# Side-chain requirements of a nanobody against a nuclear transport factor 2 family protein

A loop arginine, whose long side chain offers both a packing surface and hydrogen-bond donors, is the most distinctive residue of the site examined here. It belongs to a nuclear transport factor 2 family protein, and the binder is a nanobody (VHH). All structures and outcomes below are computed predictions, and none is an experimental measurement.

Target sequence: MTKAEAYVDAWRLGYKGDFFLVDQIYHVDYKSFDYRTGIEANLEDDKVITSTLNAVMTIGHFQIIYESEEFLCIECFVKRNYTEISGSEPDYAVRITAVHYQDGKIIAQKTSTNPLDFDPSEYFEWNWEDYE

Starting nanobody: QVQLVESGGGSVQAGGSLRLSCAASGSGFVIETMGWYRQAPGKQRELVAAISDDGSTNYADFVKGRFTISRDNAKNTVYLQMNSLKPEDTAVYYCKAEVIFYLGFGPPYDYWGQGTQVTVSS

This is the structural model for those sequences.
Amino acid sequence: MTKAEAYVDAWRLGYKGDFFLVDQIYHVDYKSFDYRTGIEANLEDDKVITSTLNAVMTIGHFQIIYESEEFLCIECFVKRNYTEISGSEPDYAVRITAVHYQDGKIIAQKTSTNPLDFDPSEYFEWNWEDYE
Amino acid sequence: QVQLVESGGGSVQAGGSLRLSCAASGSGFVIETMGWYRQAPGKQRELVAAISDDGSTNYADFVKGRFTISRDNAKNTVYLQMNSLKPEDTAVYYCKAEVIFYLGFGPPYDYWGQGTQVTVSS
Repeated sequence: MTKAEAYVDAWRLGYKGDFFLVDQIYHVDYKSFDYRTGIEANLEDDKVITSTLNAVMTIGHFQIIYESEEFLCIECFVKRNYTEISGSEPDYAVRITAVHYQDGKIIAQKTSTNPLDFDPSEYFEWNWEDYE
Repeated sequence: QVQLVESGGGSVQAGGSLRLSCAASGSGFVIETMGWYRQAPGKQRELVAAISDDGSTNYADFVKGRFTISRDNAKNTVYLQMNSLKPEDTAVYYCKAEVIFYLGFGPPYDYWGQGTQVTVSS
């Protein structure tokens, strides 16, 4: 199983509230950083935020940009879910995460999220419903 | 996971004072703007006061000079000091927070409290 496969398998369950596989892949000293907010977080914070965002966002398809022994760069597509009709279209973005490994475990992640002017599921021919 | 809890409502005679509080609980977010809205029976919900993370304030014309909004960023808490209360101030007062999430994107998400009743008798 590749690092990318393990990461995606873990977080697909994690986005559904099952963090068993997530707990297996992270180093005890792990920290994450989000460039948009400047927040540094630990794994427990990530779990809480994942559960919170699942109510207001859909995490779509993952794509592996690069993988090596100590590094993974992965992207995923995300969609905001609006509960009120405002006349605005749903917002889309791509999230790019740089993942660093130490001793076969994830020790650090840094994340950048960039808005998209188009629905990536239509462009790449997949469905948001498969991830909802 | 973001919850807003209002307190400080109640009944008071005209000319009296009340202090409303609203605390946002949870983690993994920052709050851009917090504020208070009110809704009297048969009326639309209306802005009372709002305060941004930099301390900038905005007051509705009808409450100017009587109410003061303030904010404690460390506690994610907003306060509304209401002085010289009038019977026409009787309403349910709602806290609102505009929330920016870690790993989120786009404009802030709006969160609302469930409301606290303020009743001002003549």

Numbering is sequential along each chain and follows no antibody scheme. The starting nanobody binds in the model through CDR3, whose backbone hydrogen-bonds to the target's Arg36, Arg80 and Arg95. Each mutant is compared with the template, the best design up to that point. Replacements are always in the nanobody.

## 1. Positions 103 and 104

Replacing Leu103 with Gln and Gly104 with Leu in CDR3 decreases predicted affinity. In the template, their backbones bond to the target's Arg95 and Arg36 respectively, and Leu103 packs against its Thr111. The mutant has no reliable pose. Added polarity at 103 or bulk at 104 could be responsible, and neither is retained.

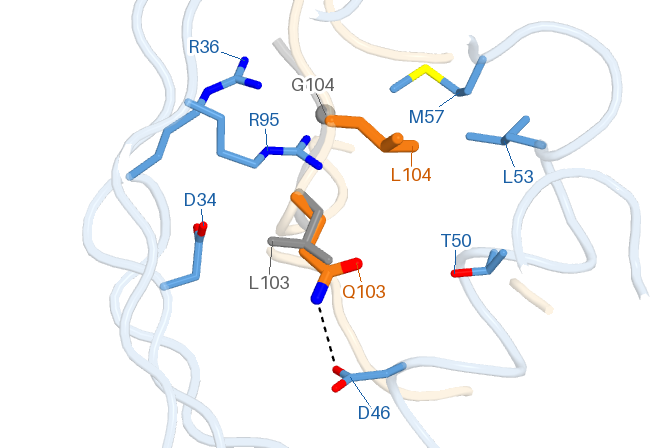
Leu103 to Gln and Gly104 to Leu near Arg36 and Arg95, with old side chains gray, new ones orange and target residues blue. In every panel, a dashed line is a polar contact in that particular model; a bond that most other predictions lack is treated as absent in the text.

## 2. Position 111

With Tyr111 changed to Pro, the mutant ranks far worse and is discarded. This CDR3 tyrosine has no persistent contact with the target, so contacts cannot explain why the model no longer places the nanobody confidently. Proline may distort the base of the loop.

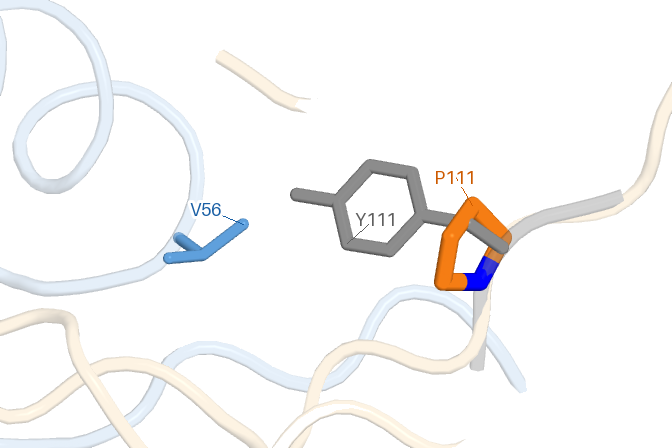
Tyr111 to Pro, overlaid on the template's pose, with the target's Val56.

## 3. Positions 101 and 105

Phe101 to Tyr with Phe105 to Val, both in CDR3, scores above the template and succeeds it. Tyr101 keeps the packing on the target's helical Thr52 and Leu53 and adds Ile49, but loses a backbone bond to Arg36. Val105 gives up the target's Lys79, Tyr92 and Thr113 while keeping Met57, Val78, Ala93 and the backbone bond to Arg80. The nanobody's Tyr109 also loses its Val56 contact and its bond to Arg80. A compact side chain may suffice on the strands, although the gain cannot be assigned to either replacement.

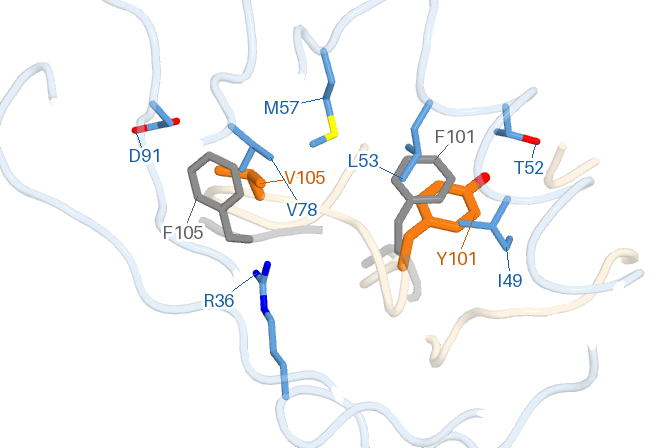
Phe101 to Tyr and Phe105 to Val, with the target's Ile49, Leu53, Met57 and Val78.

## 4. Positions 29 and 106

Phe29 to Ile in CDR1, combined with Gly106 to His in CDR3, is expected to give a much weaker binder. Phe29 only grazes the target's Ile39, whereas the backbone of Gly106 bonds to Arg36. No dependable pose emerges, perhaps because histidine crowds the loop, and the template stands.

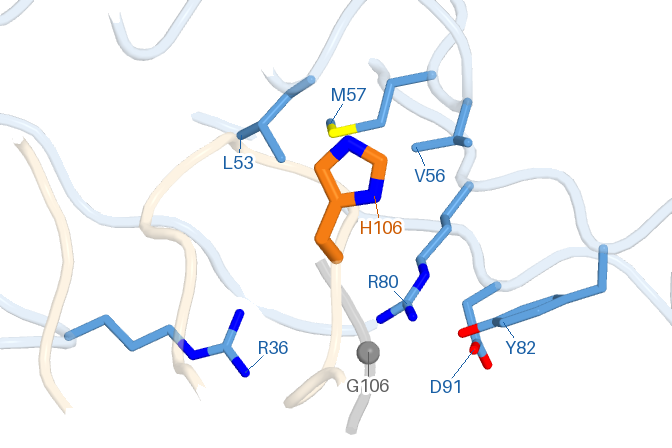
Gly106 to His, overlaid on the template's pose, near the target's Arg36 and Arg80.

## 5. Positions 101 and 102

Predicted affinity decreases sharply for Tyr101 to Arg with Tyr102 to Ser. Tyr101 covers the target's helix, while Tyr102 lies against Asp34 and Ala41 and hydrogen-bonds to Asp46. The rejected mutant cannot be placed with confidence. Arginine plausibly suits the largely nonpolar helix face poorly, and serine lacks tyrosine's reach.

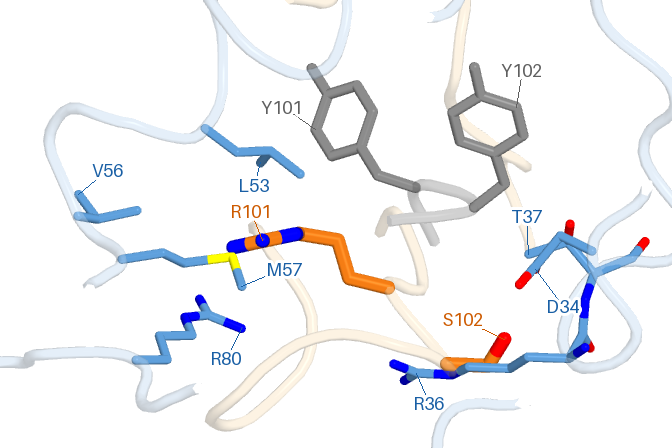
Tyr101 to Arg and Tyr102 to Ser, overlaid on the template's pose, with the target's Asp34 and Leu53.

## 6. Positions 104 and 109

The CDR3 mutant carrying Gly104 to Ser and Tyr109 to Phe ranks better and becomes the template. Ser104 preserves the backbone bond to the target's Arg36, adds a side-chain bond to it and touches Leu53. Phe109 keeps the target's Leu53 and Arg80 and recovers Val56, while Val105 loses contact with Asp91. A small hydroxyl beside arginine and a nonpolar ring beside aliphatic residues are both credible sources of the gain.

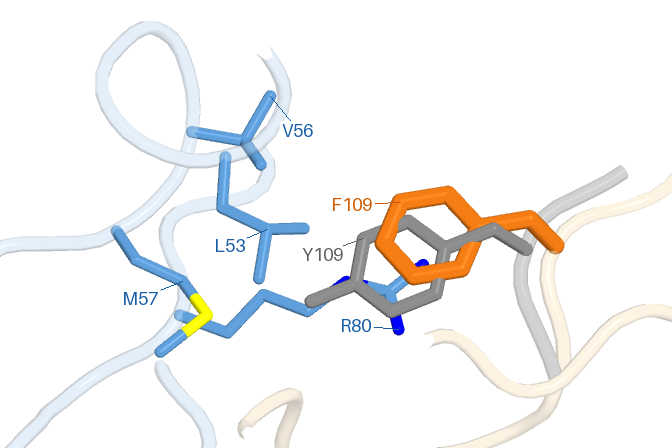
Tyr109 to Phe beside the target's Leu53, Val56 and Arg80.

## 7. Positions 100 and 109

Ile100 to Val with Phe109 to Tyr scores below the template and is not adopted. Valine still packs on the target's Arg36, but Tyr109 loses Leu53, and the nanobody's Leu103 stops packing on Arg95. The result is consistent with a nonpolar preference at 109, though the shorter side chain at 100 may contribute.

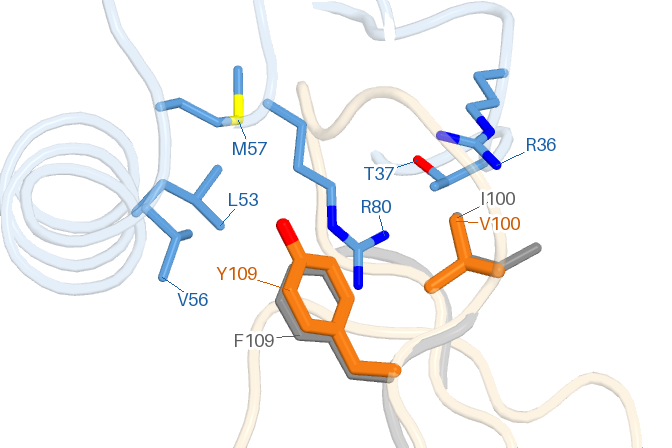
Ile100 to Val and Phe109 to Tyr, with the target's Arg36, Leu53 and Val56.

## 8. Positions 28 and 101

Changing Gly28 to Arg and Tyr101 to Ser produces a mutant that ranks far worse. In the template, which is kept, Gly28 of CDR1 just brushes the target's Ile39 and Ile49. The mutant's pose is uncertain. Serine probably cannot cover the helix as tyrosine does, but the arginine's effect cannot be separated out.

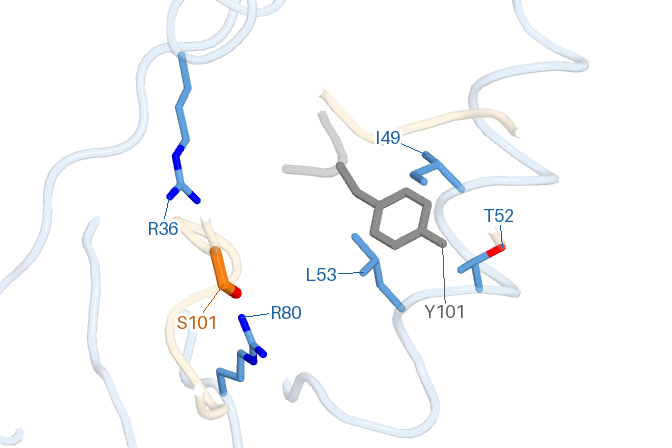
Tyr101 to Ser, overlaid on the template's pose, near the target's Ile49, Thr52 and Leu53.

## 9. Position 100

Ile100 to Asn alone decreases predicted affinity, so isoleucine stays. Packing on the target's Arg36 dwindles to marginal contact with Arg36 and Thr37. The backbone bond to Arg36 is lost at Gly106 and gained at Tyr101, and Pro107 meets the target's Tyr82. Position 100 apparently benefits from a hydrophobic side chain lying against the arginine.

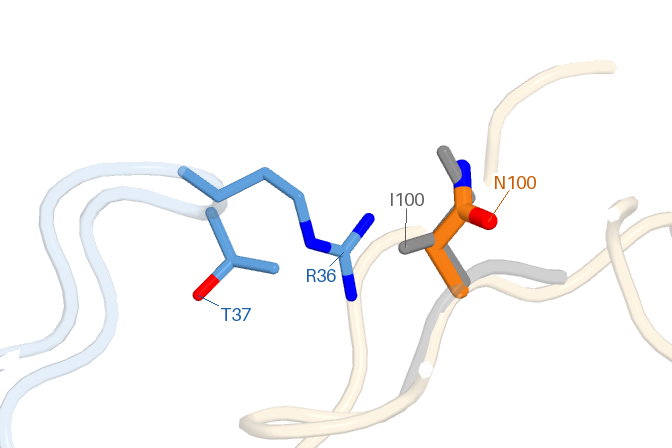
Ile100 to Asn beside the target's Arg36 and Thr37.

## 10. Position 107

A much weaker binder is expected from Pro107 to Phe, which is set aside. The backbone of this CDR3 proline bonds to the target's Arg80, and the mutant has no trustworthy pose. Proline may hold the loop in the shape this bond requires, or phenylalanine may be too large.

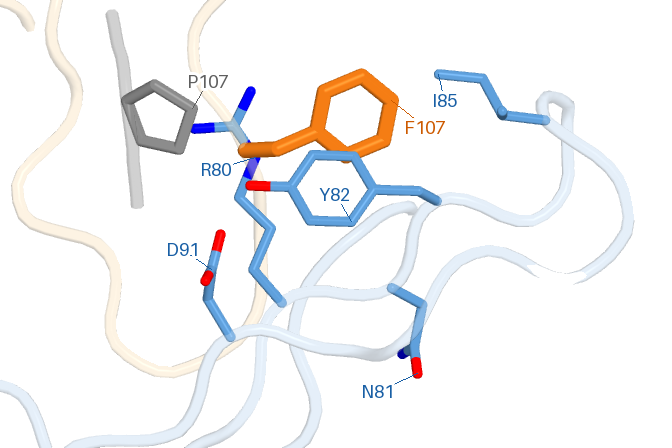
Pro107 to Phe, overlaid on the template's pose, near the target's Arg80 and Tyr82.

## 11. Positions 100 and 104

Ile100 to Pro with Ser104 to Gly scores far below the template and is dropped. Both original residues engage the target's Arg36, and without them the pose is unresolved. Glycine removes the hydroxyl, but earlier templates tolerate it, so a backbone constraint from Pro100 is the likelier cause.

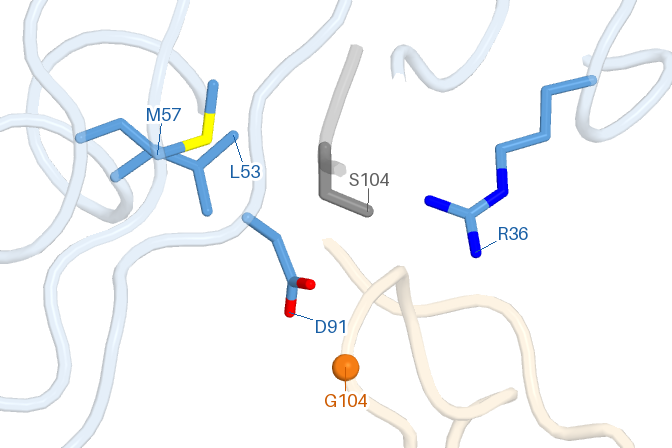
Ser104 to Gly, overlaid on the template's pose, with the target's Arg36 and Leu53.

## 12. Positions 101 and 106

For Tyr101 to Trp with Gly106 to Ala, predicted affinity decreases greatly, leaving the template unchanged. Tyrosine's helix packing and glycine's bond to the target's Arg36 give way to an uncertain pose. Both replacements add bulk, and this mutant cannot show which matters.

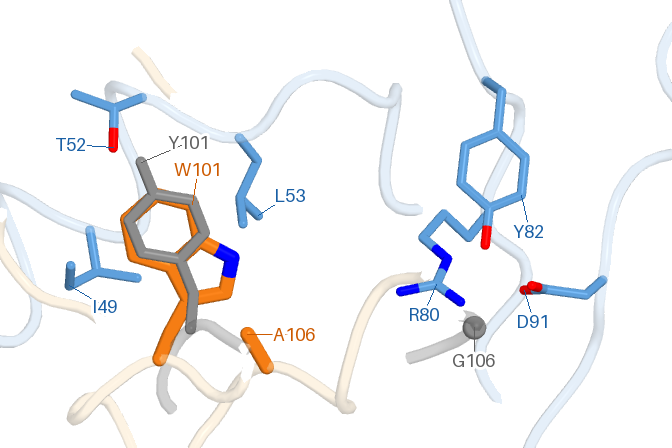
Tyr101 to Trp and Gly106 to Ala, with the target's Ile49, Leu53 and Arg80.

## 13. Positions 101 and 103

Tyr101 to His with Leu103 to His ranks far worse and is not carried forward. His101 retains the target's Ile49 and Leu53 but loses Thr52. His103 keeps Thr111 and the backbone bond to Arg95, while trading packing on Arg95 for packing on Asp34 and losing the backbone bond to that aspartate. Polar imidazoles may substitute poorly for the more hydrophobic originals.

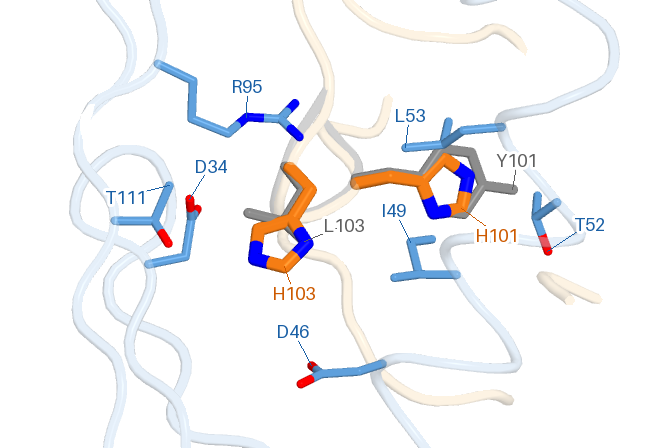
Tyr101 to His and Leu103 to His, with the target's Asp34, Thr52, Arg95 and Thr111.

## 14. Position 106

On its own, Gly106 to Ala scores far below the template, and glycine is retained. A methyl group on this residue, whose backbone bonds to the target's Arg36, is enough to leave the pose undetermined. The loop probably needs glycine's small size or backbone freedom. This could also account for mutants 4 and 12, leaving Ile29 and Trp101 unjudged.

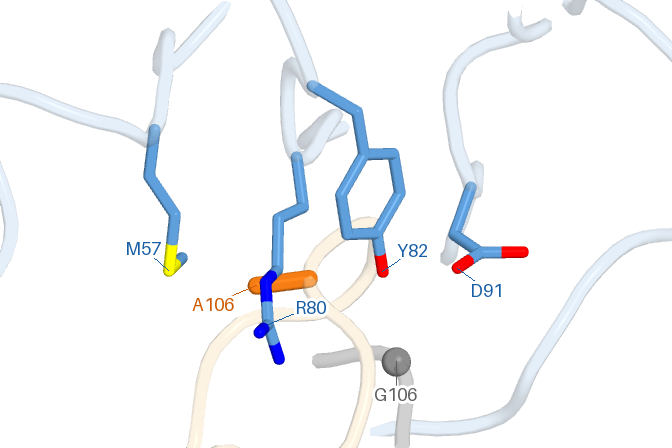
Gly106 to Ala, overlaid on the template's pose, near the target's Met57, Arg80 and Tyr82.

## 15. Position 28

Gly28 to Leu greatly increases predicted affinity and is adopted. Where glycine only skims the target, leucine packs on the helical Asp45, Val48 and Ile49. In CDR3, Leu103 exchanges packing on the target's Arg95 for Asp34, and Pro107 gains Tyr82. Leucine appears to bury nonpolar helix surface, giving CDR1 an anchor of its own.

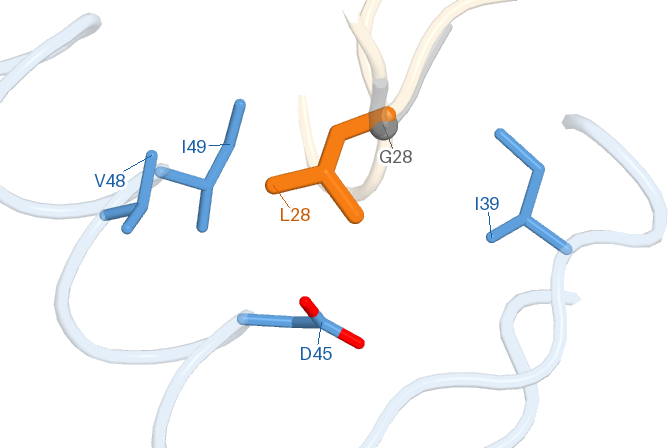
Gly28 to Leu with the target's Ile39, Asp45, Val48 and Ile49.

## The best design and the demands of the site

Mutant 15 is the best design and ranks far better than the start, with a confidently predicted interface. It differs from the start by Leu28, Tyr101, Ser104, Val105 and Phe109.

Final nanobody: QVQLVESGGGSVQAGGSLRLSCAASGSLFVIETMGWYRQAPGKQRELVAAISDDGSTNYADFVKGRFTISRDNAKNTVYLQMNSLKPEDTAVYYCKAEVIYYLSVGPPFDYWGQGTQVTVSS

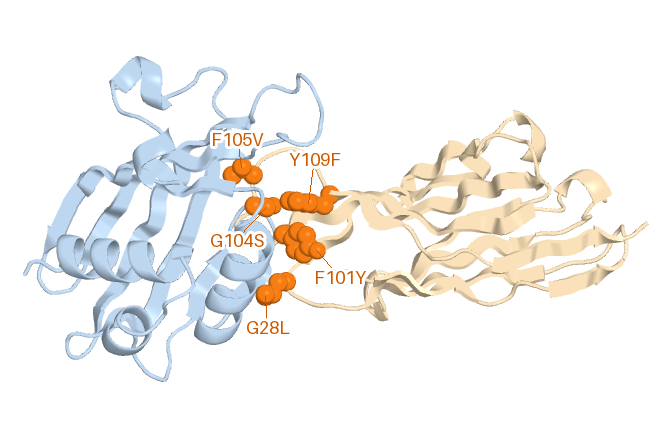
The final complex, with the target pale blue, the nanobody pale orange and side chains that differ from the start as orange spheres.

The predictions favor hydrophobic coverage of the target's helix and adjoining loop, with leucine at nanobody position 28 and aromatic rings at 101 and 109. They also favor a CDR3 whose backbone can bond to the target's Arg36, Arg80 and Arg95, with Gly106 and Pro107 preserved and hydrophobic Ile100 against Arg36.

The best design also has Tyr102 reaching the target's Ser32 and Asp46, Leu103 on Thr111, small polar Ser104 at Arg36 and compact Val105 on the strands. These choices, like those at 101 and 109, rest on paired replacements and are less certain.

The predictions disfavor a side chain at 106, phenylalanine at 107, proline at 111 and asparagine at 100. More tentatively, they argue against proline at 100 and against charged or small polar residues in place of the hydrophobic ones at 101 and 103.